# Peroxiredoxin minibinder: a design review by substitution

The target is a thioredoxin-dependent peroxiredoxin from bacteria, a member of a family of enzymes that reduce peroxides. The binder is a 94-residue helical minibinder.

Target sequence: MDKVQPITCVATSDLTVNIPDTQGRNIVLYFYPKDATPGCTTEGQDFRDNHQAFVDANSVIYGVSKDDLAKHEKFKAKQEFPFELIADTEGELCEAFGVWQLKKFMGKEYMGIVRSTFVIDANGNVLKSWDKVKVKGHVDEVLAFVKTL

Starting binder sequence: GNEDYEAILKFLEKVKEEMIKYLATGGENELSVLVKDIYLKIDEKYDKIKNGELSKEEALDLIHDMMDFFEHYYDQFPESAHLAKQVLEALENQ

Modelled complex:
């Protein structure tokens, strides 16, 4: 995927999010498996702890999972995330970005979100993506990239 | 070192314990069948690690895959998901 078609998403804080951004910012769109799990919590905390640096780099962060808004609001509140979480309950955004995949563990198959991150400019161009993300050091890599823009 | 492999082996023992507990409380379903097969494969990995047949890097990659799986099935295996994160933090901060 090199260019995103405009899409509107339901997010926390009673917000509707536009992708690409309608205010000229880059979007850092990160997909994670499930609210309030250990890796997803660490990833969100890393984005939170670096949030101002992303703002300074003209970037807005959105986290995406298939959890509903009620779960997202609890997760955002507990972790004090300064960014919004998109509730992709029907999987439209996950499928559009190709992150809802058949996963394999010890020869067994299950469907799930592949941890991924996309940087999308205001014209809808996907400037960079990370696939099969391991959380350690990831947010620093994303921040380093957006600082080059 | 040997301390790292001992931590990984202890983690795998606890994962097997949680899987046994899950199987003891549930009826037969698709997840139960999956868990029985995964248990046997974890036991094989346990033996390989104990015998020095997996590198630390390979063992950490396994634990990453395990954390991803247990996060997907967090409602059933919350202890294993948390333990996987703890072991990764302890061994990847060296």
């Amino acid at each position: 995927m090199d260019k995103v078609q405009p899409i509107t998403c339901v997010a926390t804080s009673d917000l509707t999010v536009n992708i690409p951004d309608t205010q000229g910012r880059n979007i850092v769109l990160y997909f994670y498996p499930k609210d309030a799990t250990p890796g997803c919590t660490t990833e969100g905390q890393d984005f939170r702890d670096n949030h101002q640096a992303f703002v300074d780099a003209n970037s807005v962060i959105y986290g995406v999972s298939k959890d509903d808004l009620a779960k997202h609001e609890k997760f955002k509140a507990k972790q004090e995330f300064p960014f919004e979480l998109i509730a992709d309950t029907e999987g439209e955004l996950c499928e559009a970005f190709g992150v809802w995949q058949l996963k394999k563990f010890m020869g067994k198959e299950y469907m799930g979100i592949v941890r991924s991150t996309f940087v999308i400019d205001a014209n809808g161009n996907v400037l960079k993506s990370w696939d099969k993300v391991k959380v350690k050091g990831h947010v620093d890599e994303v921040l380093a990239f957006v600082k080059t823009l | 070192g040997n301390e790292d492999y001992e931590a990984i082996l202890k983690f795998l023992e606890k994962v097997k314990e949680e899987m046994i507990k899950y199987l003891a409380t549930g009826g037969e379903n698709e997840l139960s069948v999956l868990v029985k097969d995964i248990y046997l494969k974890i036991d094989e990995k346990y033996d390989k690690i104990k015998n020095g047949e997996l590198s630390k890097e390979e063992a950490l990659d396994l634990i990453h895959d395990m954390m991803d799986f247990f996060e997907h099935y967090y409602d059933q295996f919350p202890e294993s998901a948390h333990l996987a994160k703890q072991v990764l933090e302890a061994l990847e901060n060296q």

The site on the target joins two surfaces. One is a strand region with K103, F105, K108 and Y110, plus the loop residues M106 and G107. The other is the loop and helix start running from P33 through T37, P38 and G39 to T42. Target lysines K134 and K136 and arginine R115 add positive charge around the edges.

On the binder, helix 2 lies over F105, M106 and K108, with D37 forming a salt bridge to K108. Helix 3 is the center of the interface: M66 and F69 cover F105, D68 pairs with K103, and E71 pairs with R115. The loop after it brings Y74 and D75 to K34, and helix 4 rests on P38.

Structures and binding effects alike are best read as sensible guesses from a structure prediction model; none has been measured. Each variant below is compared with the baseline, meaning the best design so far.

## D37A, D65E and F69H

In the baseline, D37 on binder helix 2 makes a salt bridge with target K108. On helix 3, D65 touches F105, and F69 sits against F105 and Y110. This variant shortens the first, lengthens the second and makes the third more polar.

The combination is predicted to be strongly deleterious, so the baseline stands. A37 still touches K108 but can no longer pair with its charge, while E65 and H69 keep their neighbors. The lost salt bridge is a likely contributor, though the three substitutions are not separated.

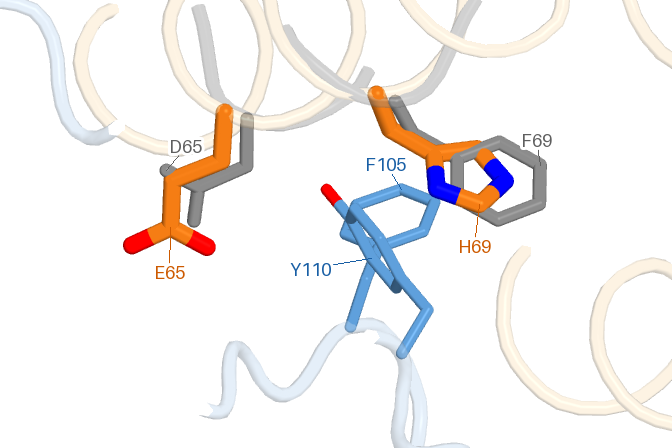
The binder substitutions F69H and D65E near target residues F105 and Y110, with old side chains in gray, new ones in orange and the target in blue. The close-ups each come from a single predicted structure, whose polar contacts are dashed; the text goes by what most predictions agree on, which may be fewer bonds.

## D65Y and H82I

D65 again faces target F105 from helix 3, and H82 on helix 4 rests on P38. The variant puts a large aromatic at the first position and a purely hydrophobic side chain at the second.

The model predicts this pair to be strongly deleterious, and the baseline is kept. It also gives no trustworthy placement of the binder, so there are no new contacts to interpret. The bulk of tyrosine in place of a small, charged residue may be part of the problem.

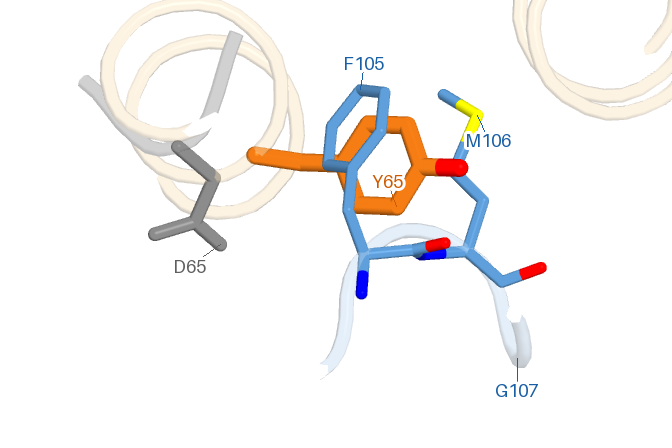
D65Y laid onto the earlier design's pose, near target residues F105, M106 and G107.

## L34P and A81G

L34, on helix 2, lies against target K108. A81, on helix 4, touches P38. Both substitutions trim the side chain's reach.

Together they are predicted to be neutral, and the baseline does not change. P34 has no lasting contact with the target, and G81 only grazes P38. Binder residues K45, E71 and H72 pick up contacts elsewhere, which may offset the loss.

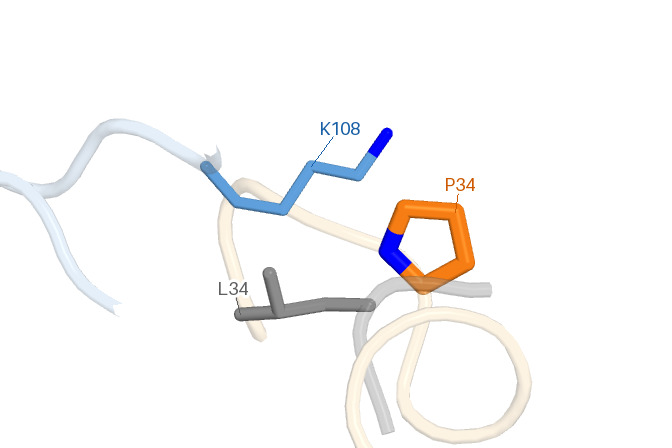
L34P on binder helix 2, near target residue K108.

## F69Y

This single substitution returns to F69, which packs against target F105 and Y110, and adds a hydroxyl to its ring.

It is predicted to be neutral; F69 stays in the baseline. Y69 touches the same two residues, consistent with the aromatic ring being the feature that matters most here.

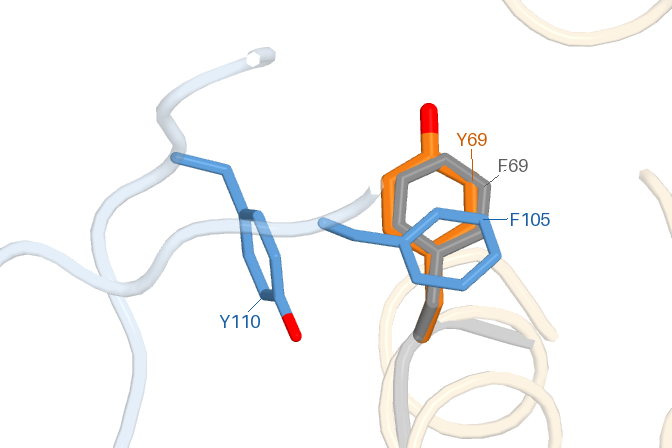
F69Y on binder helix 3, beside target residues F105 and Y110.

## I49V and M66F

I49 is on helix 2, without a steady contact to the target. M66 is on helix 3 and packs on F105. One substitution slightly trims an aliphatic residue, and the other swaps a flexible side chain for an aromatic one.

Predicted to be beneficial, the pair is carried forward into the baseline. F66 keeps F105 and adds M106, and binder residues I38 and K45 also reach M106, while I42 lets it go. A broad aromatic surface suits this hydrophobic patch, which probably favors M66F, but I49V was not tested apart from it.

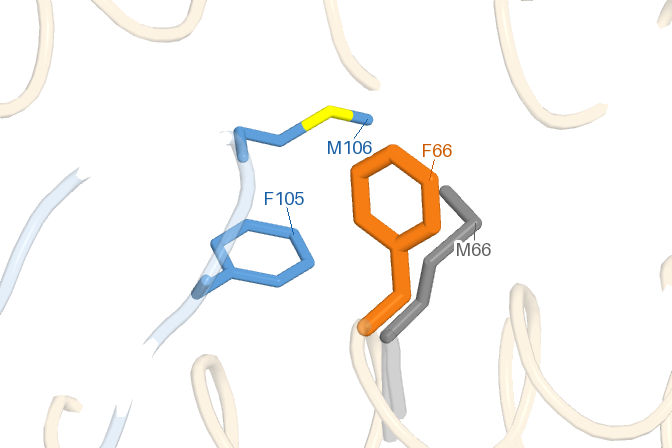
M66F on binder helix 3, near target residues F105 and M106.

## L34Y, I38E and H82I

Here L34 contacts target K108, I38 on helix 2 covers F105 and M106, and H82 rests on P38. The variant brings in an aromatic, a negative charge and an aliphatic residue, respectively.

The result is predicted to be strongly deleterious, leaving the baseline as it was. Y34 actually gains ground, packing on F105 and K108 and hydrogen bonding to the backbone of F105. E38, however, loses F105, and I82 has only a faint contact with P38. A charged side chain in a hydrophobic contact is a plausible cause.

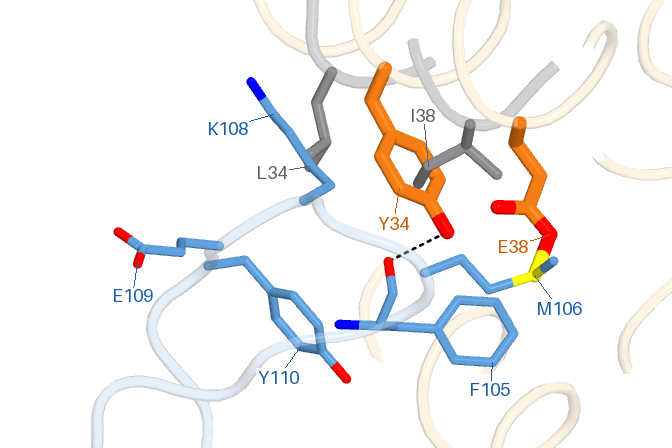
L34Y and I38E on binder helix 2, near target residues F105, M106, K108, E109 and Y110.

## H64F, F66Y and D68Q

All three positions are on helix 3. H64 packs on target K134, F66 covers F105 and M106, and D68 makes a salt bridge with K103.

This variant is predicted to be strongly deleterious, and none of it is kept. F64 and Y66 retain their contacts, whereas Q68 has only a hydrogen bond to K103. Replacing a charge pair with a neutral contact may explain part of the drop.

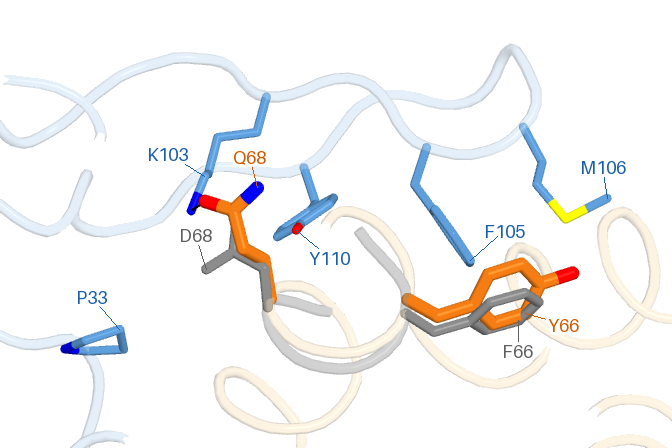
F66Y and D68Q on binder helix 3, near target residues P33, K103, F105, M106 and Y110.

## F69W and E71L

F69 fills the space beside target F105 and Y110. One turn or so along helix 3, E71 packs on T37, hydrogen bonds to the backbone of G39 and forms a salt bridge with R115.

Changing both is predicted to be strongly deleterious, so the baseline holds. The model offers no reliable placement from which to read contacts. Leucine cannot pair with R115, which likely hurts, but the share owed to the larger W69 is unknown.

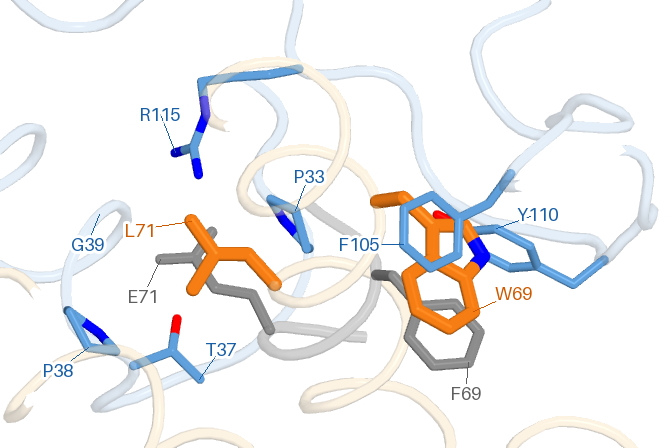
E71L and F69W laid onto the earlier design's pose, near target residues P33, T37, P38, G39, F105, Y110 and R115.

## L34M

L34 is tested alone, still packed on target K108. Methionine is also hydrophobic, but longer and more flexible.

The substitution is predicted to be beneficial and joins the baseline. M34 keeps K108, and nearby I38 now touches that lysine too. K41 hydrogen bonds to the backbone of M106, and E71 to T37. A flexible hydrophobic side chain seems to suit the long aliphatic part of K108.

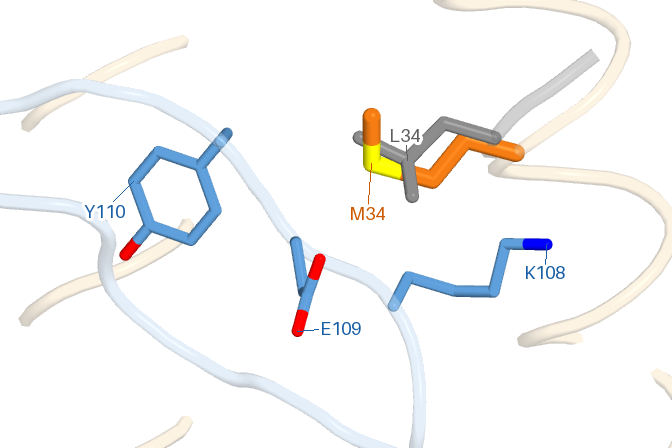
L34M on binder helix 2, near target residues K108, E109 and Y110.

## D61E, I63Q and Y73H

D61 and I63, on helix 3, have no steady contact with the target in the current baseline. Y73, in the loop after that helix, packs on Y110.

As a set these are predicted to be beneficial, and all three are carried forward. H73 still packs on Y110, while E61 and Q63 remain without steady contacts. Elsewhere, D68 adds a hydrogen bond to Y110, M67 reaches G39 and H72 reaches P33. The contacts do not show which substitution is responsible.

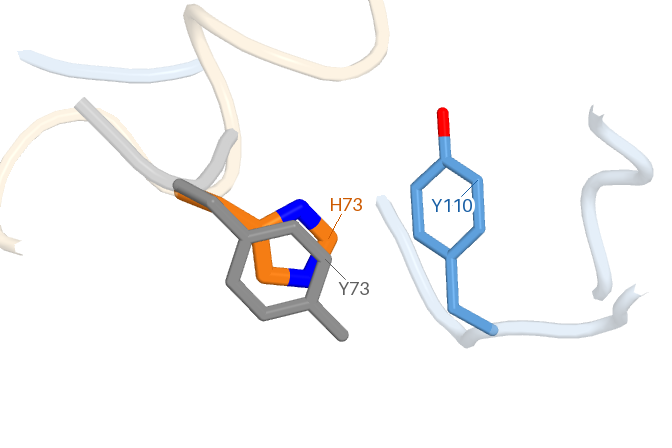
Y73H in the binder loop after helix 3, near target residue Y110.

## I20A

I20 is on helix 1, away from the target. Alanine removes most of its hydrophobic side chain.

The change is predicted to be neutral, and I20 remains in the baseline. A20 also has no steady target contact, in keeping with a position that has little direct role in binding.

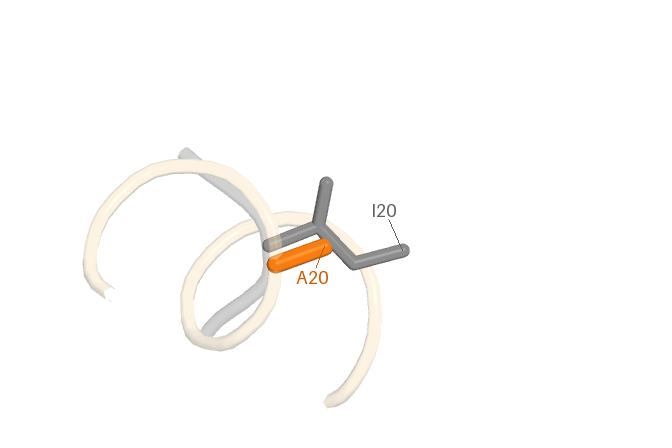
I20A on binder helix 1, with no target residue close enough to be drawn.

## I38M, F66L and E71F

I38 now packs on target F105, M106 and K108, and F66 on F105 and M106. E71 touches T37, hydrogen bonds to it and to the backbones of G39 and C40, and pairs with R115.

This variant is predicted to be strongly deleterious, and the baseline is retained. Its placement is too uncertain for contacts to be read. F71 cannot replace the charge pairing of E71, a probable factor alongside the two hydrophobic swaps.

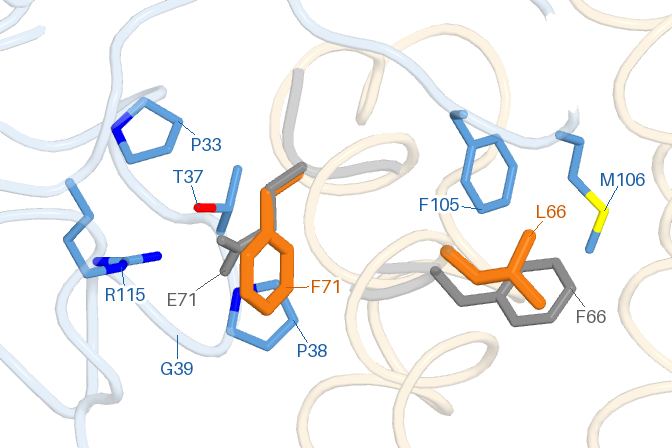
E71F and F66L laid onto the earlier design's pose, near target residues P33, T37, P38, G39, F105, M106 and R115.

## E92K

E92, near the end of helix 4, packs on target K136 and hydrogen bonds to it through its own backbone. Lysine reverses the side chain's charge.

On its own, this is predicted to be deleterious, though not as severely as the worst variants. E92 therefore stays. K92 keeps only a marginal contact with K136, as might be expected when two positive charges face each other.

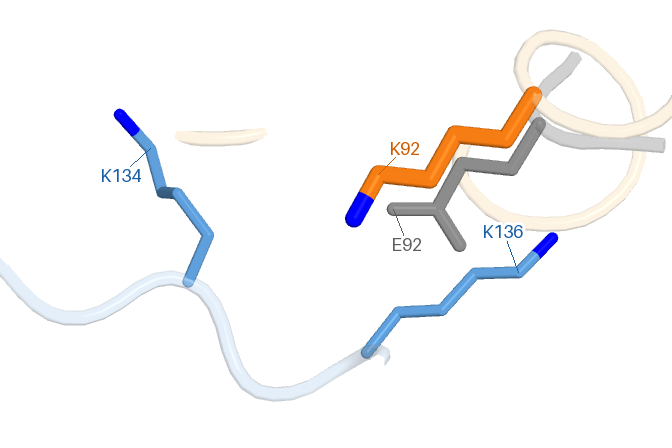
E92K on binder helix 4, near target residues K134 and K136.

## K45T

K45, on helix 2, packs on target M106. Threonine is shorter and uncharged.

The substitution is predicted to be neutral, and the baseline keeps K45. T45 scarcely reaches M106, and K41 loses its hydrogen bond to that residue's backbone. The long side chain at position 45 therefore appears dispensable.

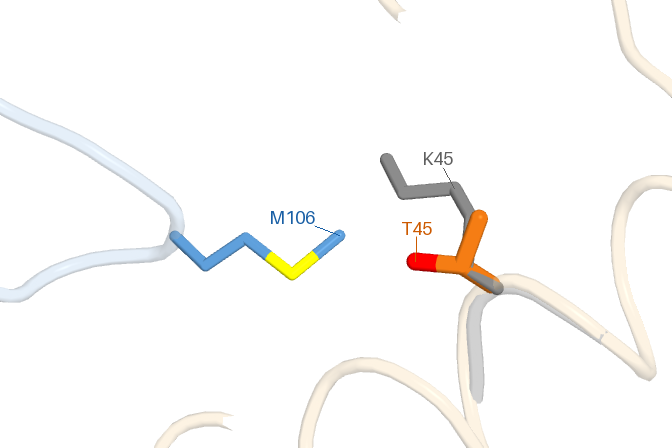
K45T on binder helix 2, near target residue M106.

## H72W, Y74N and D75E

H72, on helix 3, packs on target P33, K103, Y110 and G112 and hydrogen bonds to the backbone of I113. In the loop, Y74 covers K34, T37 and P38, and D75 makes a salt bridge with K34.

Replacing all three is predicted to be strongly deleterious, and the baseline is unchanged. No dependable placement emerges. N74 gives up an aromatic surface, a likely loss, but the effects cannot be divided among the three.

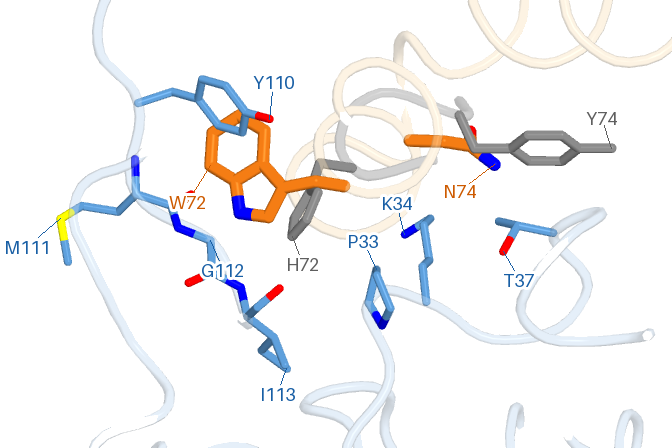
H72W and Y74N laid onto the earlier design's pose, near target residues P33, K34, T37, Y110, M111, G112 and I113.

## D65Y and D75E

D65Y returns, now on the improved baseline, where D65 packs on target F105. It is joined by D75E, at the loop position that pairs with K34.

The pair is predicted to be strongly deleterious and is not adopted. Y65 finds no steady contact, E75 loses K34 and only brushes A36 and K78, and Y74 also lets go of K34. Losing the charge pair with K34 probably contributes.

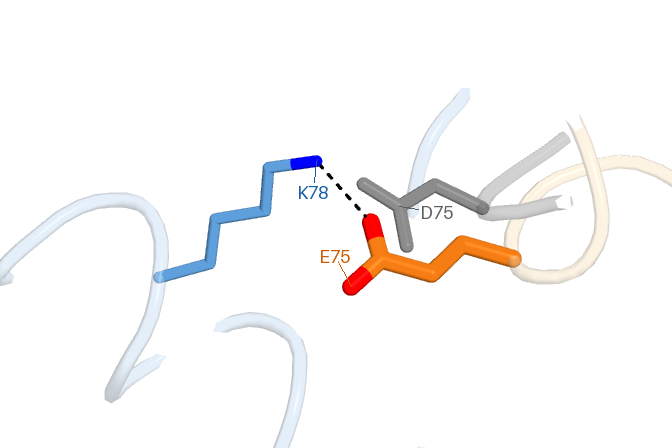
D75E in the binder loop, with the old binder laid onto the new pose, near target residue K78.

## The best design

The best design carries L34M, I49V, D61E, I63Q, M66F and Y73H, and is predicted to be a far stronger binder than the starting design.

Best binder sequence: GNEDYEAILKFLEKVKEEMIKYLATGGENELSVMVKDIYLKIDEKYDKVKNGELSKEEALELQHDFMDFFEHHYDQFPESAHLAKQVLEALENQ

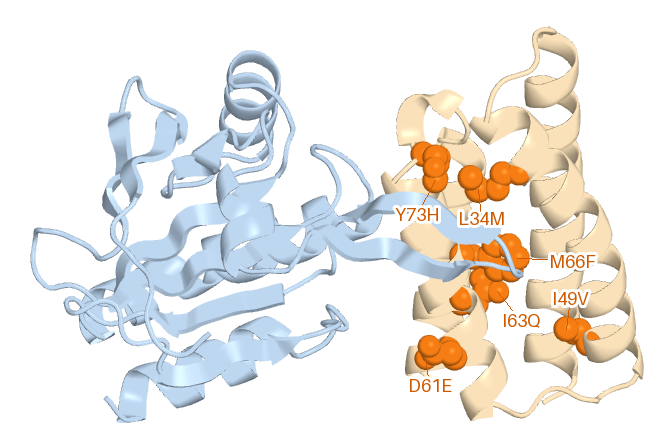
The whole complex, with the target in pale blue, the binder in pale orange and the side chains that differ from the start shown as orange spheres.

## What this target wants from a binder

The predictions favor a hydrophobic center ringed by acidic residues. Target F105 and M106 call for hydrophobic side chains from positions 38 and 66, with phenylalanine the favored choice at 66. Position 69 needs an aromatic ring: phenylalanine and tyrosine look interchangeable, while histidine and tryptophan appear only in failing combinations. At position 34, methionine over K108 is the clearest single gain.

Around that center, the target's positive charges favor acids: D37 for K108, D68 for K103, E71 for R115 and D75 for K34. Every variant that alters one of these is predicted to be strongly deleterious, but always alongside other substitutions, so the case is consistent rather than proven. At position 92 the evidence is cleaner, since E92K is tested alone: avoid adding positive charge near K136.

H72 and Y74 make broad contacts and are best left alone, though they were changed only together. Tyrosine at position 65 and isoleucine at 82 are also best avoided, as each recurs in poor combinations. Positions 20 and 45 tolerate change and offer the most freedom for further design.